# Sequence and interface of a minibinder for a Spo0A homolog

The starting design is a 64-residue minibinder that lies against the helices and loops of a stage 0 sporulation protein A homolog from unclassified Lachnospiraceae. None of these binders has been made or assayed; every structure and binding effect is computed.

Target sequence: MREKKDSRYSVLIVSSSEQFNMLTKKVLPDRRFDVIEVRKSASSARRELLVREYDLIIINAPLQEGLGTDFVMDIIEKHSAGVIFAVPNELFSDANDHLIEYGVLTIAKPLKLSEMERMIKLVIAMNDRLRQAQKKLKTLTEKMDELKVVSRAKIMLVERGMSEKEAHEYIIREAMNQGLTKRQVAEDIIDD

Starting binder: MKRRLTREEFDELMEVYNRAIRRAAAAGIDLSPPENSEYIREVLYRYMDPEEKRFYRRIEKYLP

Modelled complex:
């Protein structure tokens, strides 16, 4: 259960149906979405996507330009948004069978609001997990960079007459004494 | 035993649907309301050209 997350997401609703838009907004968890935009056509949505990235794109098919499968494929190719593709029931199996491999979440119309809500919650949970994984990767990359810089500084201290153990303990002590990271201390050593 | 559409058949079907939807929209037929799913294949078929109809008839037996 993830009720303590305060991550906020953005959604673009691509739909010319005011009823669809109202029902979709009703099932969005307000605490999780701080940007909710509506565009009535694929062309206006494409223009919006040039100026803003979204976490979730919900498409009410068909659009005036067609069923919307080419628009979905453009999104998948160019953007990282989760996609919910709402299609008429008769077309559902065809759309789902060929789009699910791209991670598109297809829902049949007429909408069951509980099903839409479940799909939205799934996208939120997956984005939470993605953000957590990205944070862990960033932390690991920073630690690897720090190790490289600290190792270089240790080598320089050893060349100045310290043992490796002494150089190691010196960097730790100076980081603590100065309120700096070990990377910052090591960078100061290298620059000296 | 009912086979599934090939990827090529699916891609062609999607283009046939796209063209039919555009023609229906140009004729003032609104397919966007969430309650308008019941007869959408029939509506789209009316807006297919003859070649598209021949393709559709060939593959419709494989649709769910």

The binder's first helix sets Phe10 against target Asp94 and His98, Met14 against Thr69, Tyr17 against Leu91, and Ile21 against Pro62, Gly66 and Leu67. Its second helix presents Ile40 and Arg41 near target Glu90. Binder Arg4, Arg7 and Arg41 form salt bridges with target Asp97, Glu101 and Asp94, respectively. Each step mutates the parent sequence, meaning the best binder so far.

## 1. Position 21

Change: p.Ile21Trp. Predicted effect on the binder's hold on the target: much looser. The mutant cannot be placed reliably, so its contacts are unknown. The parent's isoleucine rests against target Pro62, Gly66 and Leu67, and an indole is plausibly too bulky for this loop.

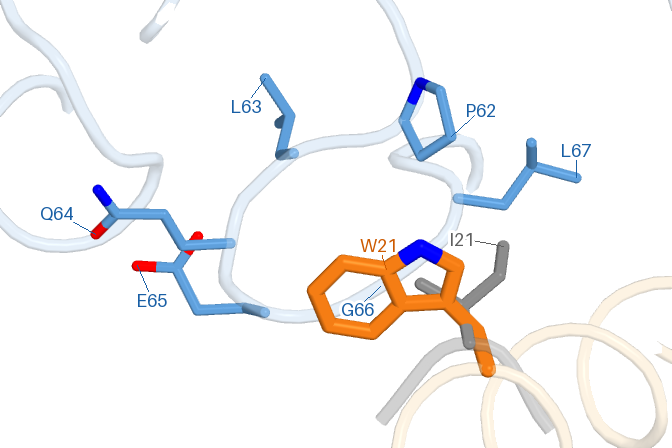
The p.Ile21Trp site beside target Pro62, Gly66 and Leu67, with the old side chain gray, the new one orange and target residues blue. These views use one predicted model apiece and draw its polar contacts as dashes; the text goes by what most predictions agree on, which may be fewer bonds.

## 2. Positions 17 and 31

Taken together, p.Tyr17Glu and p.Leu31Asn appear in the model to disfavor binding strongly. Again, no dependable binding arrangement emerges. In the parent, Tyr17 covers target Leu91, while Leu31 only grazes target Pro62. Replacing a ring with a charge beside leucine could be costly, but the two effects cannot be separated.

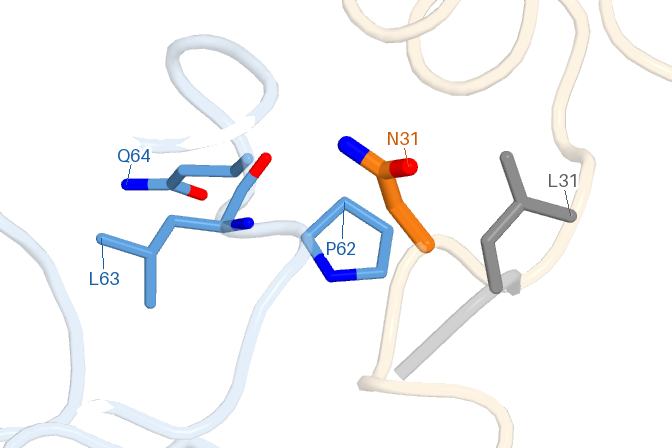
The p.Leu31Asn site near target Pro62, Leu63 and Gln64, with the variant superimposed on the parent's pose.

## 3. Position 21

After p.Ile21Thr, the binder is predicted to bind more loosely. Threonine reaches the same three target residues, but is smaller and more polar, and probably covers them less well. Binder Ser32 also loses its hydrogen bond to target Ser16, and Ile40 loses contact with target Pro62.

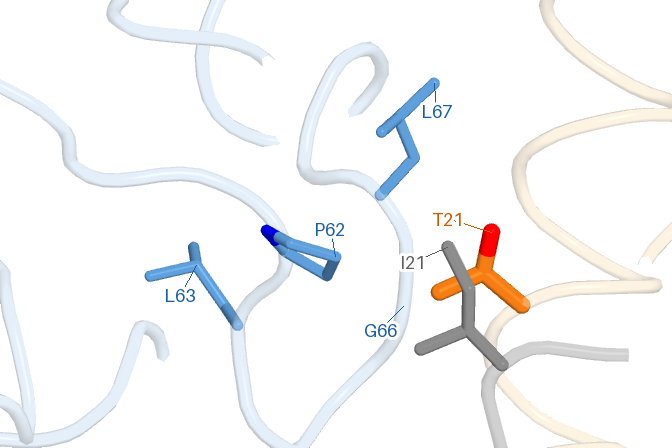
The p.Ile21Thr site with target Pro62, Gly66 and Leu67.

## 4. Positions 34 and 38

Against the target, the form carrying p.Pro34Met and p.Glu38Gln is predicted to perform worse than the parent sequence. Both loop positions are marginal to the interface before and after. Binder Ser32 loses its backbone hydrogen bond to target Lys109, which may reflect a shift in the loop, though neither mutation can be singled out.

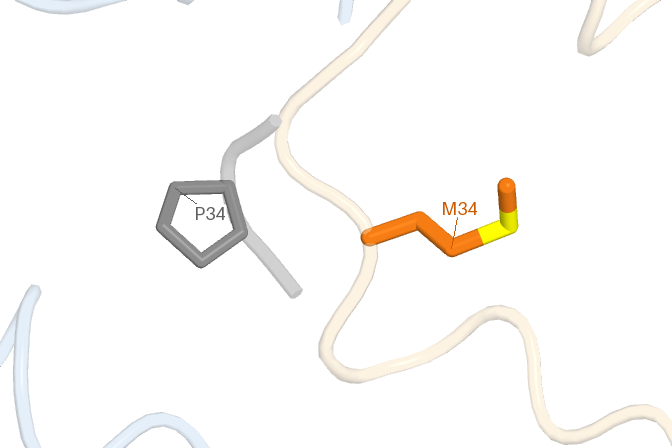
The p.Pro34Met site, with the parent superimposed on the new pose and no target residue near enough to draw.

## 5. Position 64

Change: p.Pro64Ser. Predicted effect on the binder's hold: much tighter. The terminal proline leans on target Ser93, whereas serine makes a backbone hydrogen bond to target Asp94. Serine has the amide hydrogen that proline lacks, and greater flexibility, either of which may permit this bond. Binder Phe10 loses its Asp94 contact. This variant becomes the parent sequence.

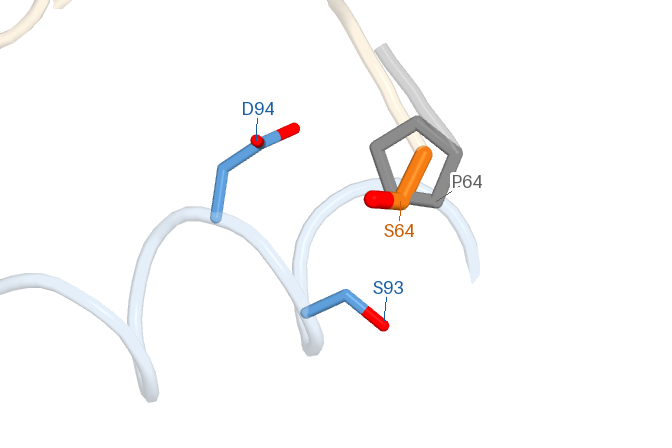
The p.Pro64Ser site with target Ser93 and Asp94.

## 6. Position 14

Taken on its own, p.Met14Ala appears binding-neutral in the model. Methionine lies against target Leu67 and Thr69, while alanine merely brushes Thr69. Binder Phe10 now reaches Thr69 and may compensate. The parent keeps methionine.

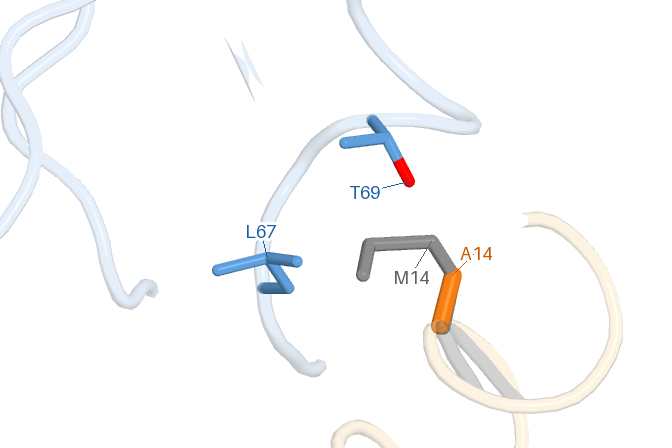
The p.Met14Ala site with target Leu67 and Thr69.

## 7. Position 41

After p.Arg41Met, binding is expected to loosen. Methionine contacts target Glu90 and Leu91, but arginine's hydrogen bonds with Glu90 and its salt bridge to target Asp94 disappear. Neighboring binder Ile40 also loses its backbone bond to Glu90. Nonpolar contact seems a poor substitute for a cation in this acidic patch.

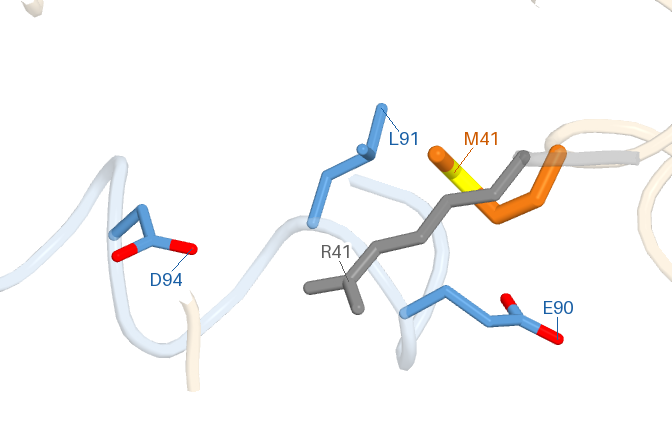
The p.Arg41Met site with target Glu90, Leu91 and Asp94.

## 8. Positions 44 and 64

The form carrying p.Leu44Ala and p.Ser64Pro is predicted to perform far worse than the parent sequence. Position 44 has no persistent target contact with either residue. The restored proline only skims target Ser93 and Asp94, and the backbone hydrogen bond is gone. Step 5 suggests that this reversal is a major cause, although an effect of Ala44 remains possible.

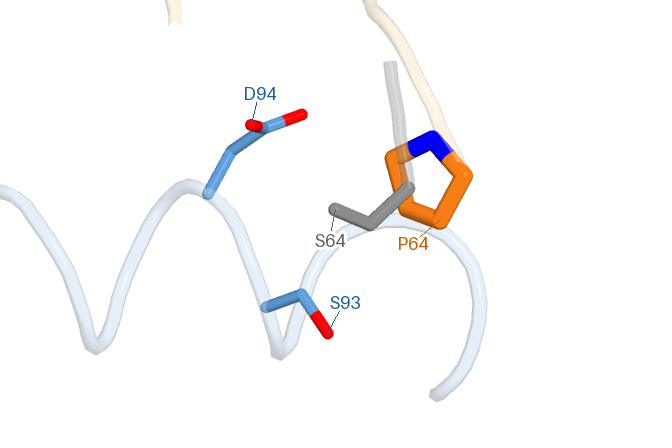
The p.Ser64Pro site with target Ser93 and Asp94.

## 9. Positions 11 and 18

Changes: p.Asp11Trp and p.Asn18Asp. Predicted effect on the binder's hold: tighter. Asp11 has no stable partner, whereas tryptophan reaches the nonpolar side chains of target Met73 and Leu99; binder Phe10 also gains Leu99. Asp18 preserves asparagine's contact with target Gly66 and hydrogen bond to the Leu67 backbone, but brings negative charge near target Asp70. The added hydrophobic contact is a plausible explanation, though neither mutation is tested alone. Both enter the parent sequence.

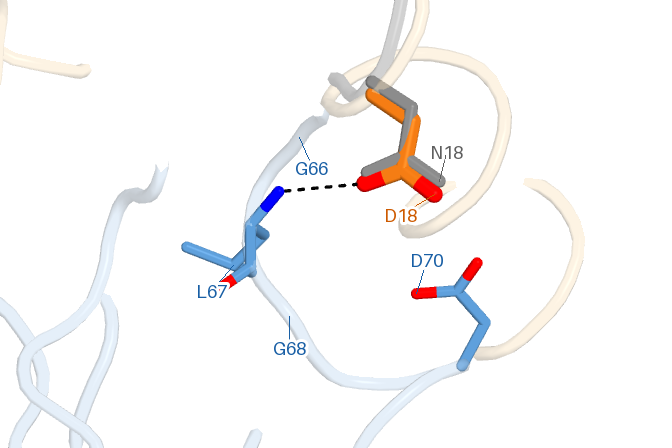
The p.Asn18Asp site with target Gly66, Leu67 and Asp70.

## 10. Positions 5 and 40

In combination, p.Leu5Gln and p.Ile40Tyr appear to disfavor binding strongly in the prediction. Gln5 still hydrogen-bonds to target His98 but gives up leucine's contact with Asp94. Tyr40 retains isoleucine's target partners: Pro62, Pro88, Glu90 and Leu91. However, binder Arg4 loses its salt bridge, and Ser32 and Ser64 each lose a hydrogen bond. The larger ring may displace the binder, but Gln5 could equally contribute.

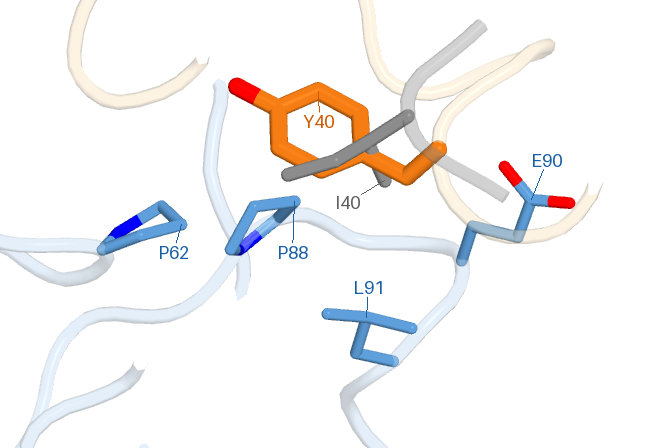
The p.Ile40Tyr site with target Pro62, Pro88, Glu90 and Leu91.

## 11. Positions 34 and 63

After p.Pro34Lys and p.Leu63Met, predicted binding remains about as before. Lys34 makes a glancing contact with target Lys109, where proline has no lasting partner. Met63, like leucine, stays at the fringe of target Asp94, and also brushes Glu90. Gains and losses elsewhere may offset one another. Neither mutation is retained.

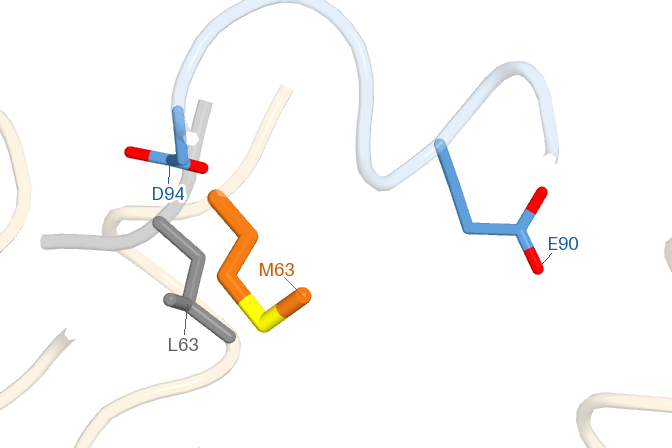
The binder's p.Leu63Met site with target Glu90 and Asp94.

## 12. Positions 10 and 22

Against the target, the variant with p.Phe10Tyr and p.Arg22Lys is predicted to fare far worse than the parent sequence. Tyr10 keeps target Asp94, Ala95 and His98 but loses Leu99, perhaps because its hydroxyl suits that nonpolar surface poorly. Lys22 still touches target Glu65, without arginine's hydrogen bond to its backbone. Binder Arg4 also loses its salt bridge. Either mutation could be responsible.

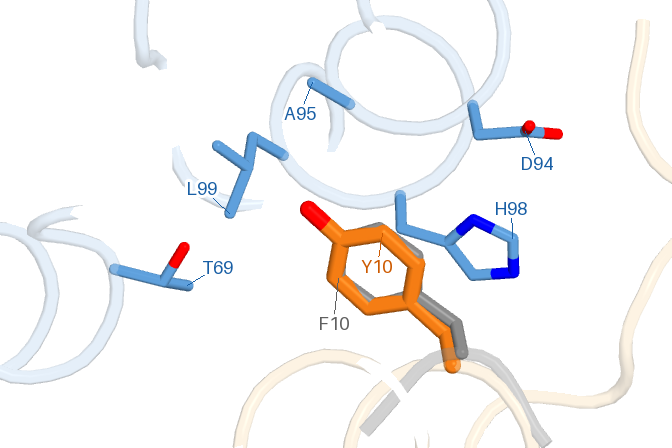
The p.Phe10Tyr site with target Asp94, Ala95, His98 and Leu99.

## 13. Positions 21 and 40

Changes: p.Ile21Met and p.Ile40Val. Predicted effect on the binder's hold: much looser. Met21 retains isoleucine's partners, while the shorter Val40 stops packing against target Pro62 and Glu90. Binder Asp18, Arg22 and Ser32 also lose contacts. Alongside steps 1, 3 and 10, this suggests that isoleucine's shape matters, although the two contributions are unresolved here.

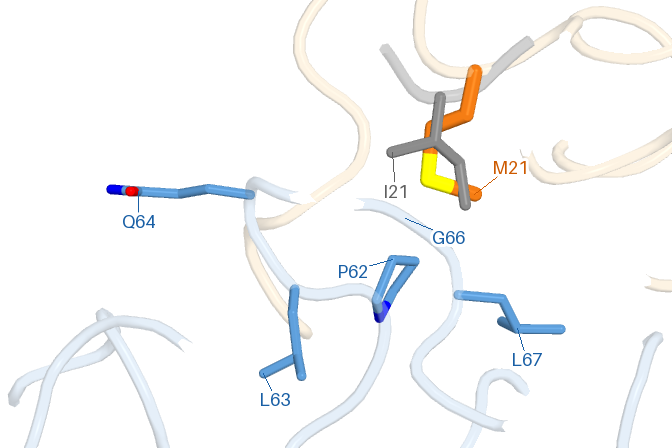
The p.Ile21Met site with target Pro62, Gly66 and Leu67.

## 14. Positions 31 and 41

Taken together, p.Leu31Ala and p.Arg41Trp appear to disfavor binding in the model. Position 31 remains barely within reach of target Pro62. Trp41 lies against target Pro88 and Glu90 and hydrogen-bonds to the latter, but cannot replace arginine's salt bridge to Asp94. As in step 7, the lost charge is a likely factor, though Ala31 may contribute.

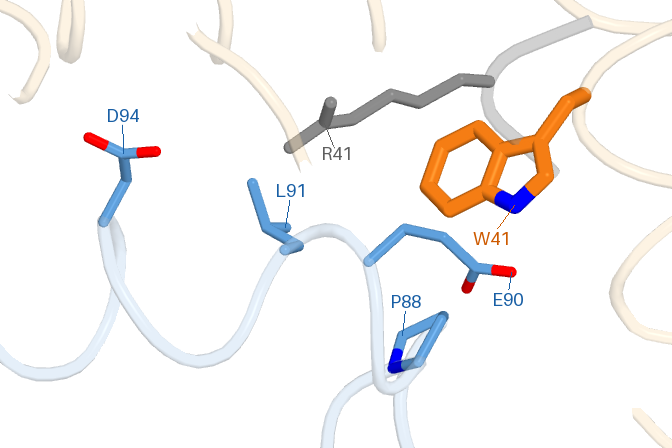
The p.Arg41Trp site with target Pro88, Glu90, Leu91 and Asp94.

## 15. Positions 7 and 33

After p.Arg7Lys and p.Pro33Leu, the binder is predicted to bind more tightly. Lysine preserves the salt bridge to target Glu101, and neither residue at loop position 33 consistently touches the target. The contacts do not explain the gain. Both mutations are carried forward.

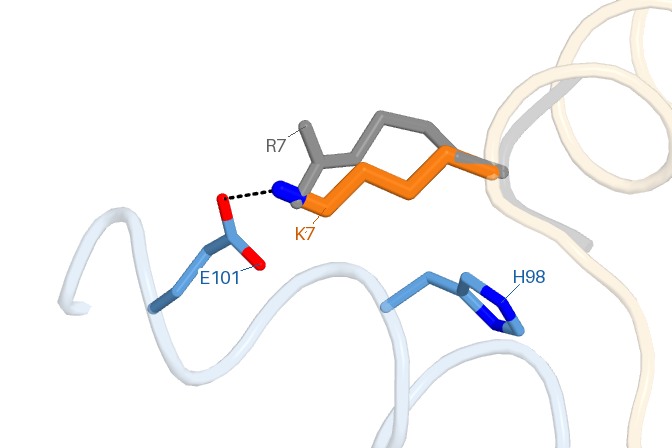
The p.Arg7Lys site with target His98 and Glu101.

## The resulting design

The best design overall is that of step 15, which carries p.Arg7Lys, p.Asp11Trp, p.Asn18Asp, p.Pro33Leu and p.Pro64Ser. It is predicted to bind far better than the starting design, and its interface is modelled with confidence.

Final binder: MKRRLTKEEFWELMEVYDRAIRRAAAAGIDLSLPENSEYIREVLYRYMDPEEKRFYRRIEKYLS

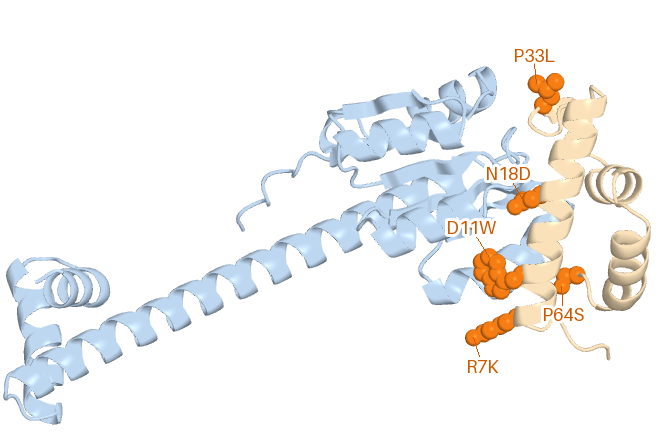
The final complex, with the target pale blue, the binder pale orange and side chains that differ from the start as orange spheres.

## What the target asks of a binder

The predictions favor a nonpolar core: binder Ile21 against target Gly66 and Leu67, Ile40 against Pro62, Pro88 and Leu91, Tyr17 over Leu91, and Phe10 and Trp11 around Leu99. Of these, only position 21 is tested alone. Position 14 tolerates alanine.

Around this core, the models favor positive charges facing target acids: binder Arg41 with Asp94, Arg4 with Asp97, and Lys7 or Arg7 with Glu101. They also favor serine at position 64, bonded through its backbone to target Asp94, while binder Asp18 and Arg22 hold the backbone of the target loop.

The predictions argue against proline at binder position 64, uncharged replacements for Arg41, and bulkier or more polar residues at position 21. More tentatively, because the evidence comes from paired mutations, they discourage resizing Ile40, adding a hydroxyl to Phe10, or placing an acid at position 17.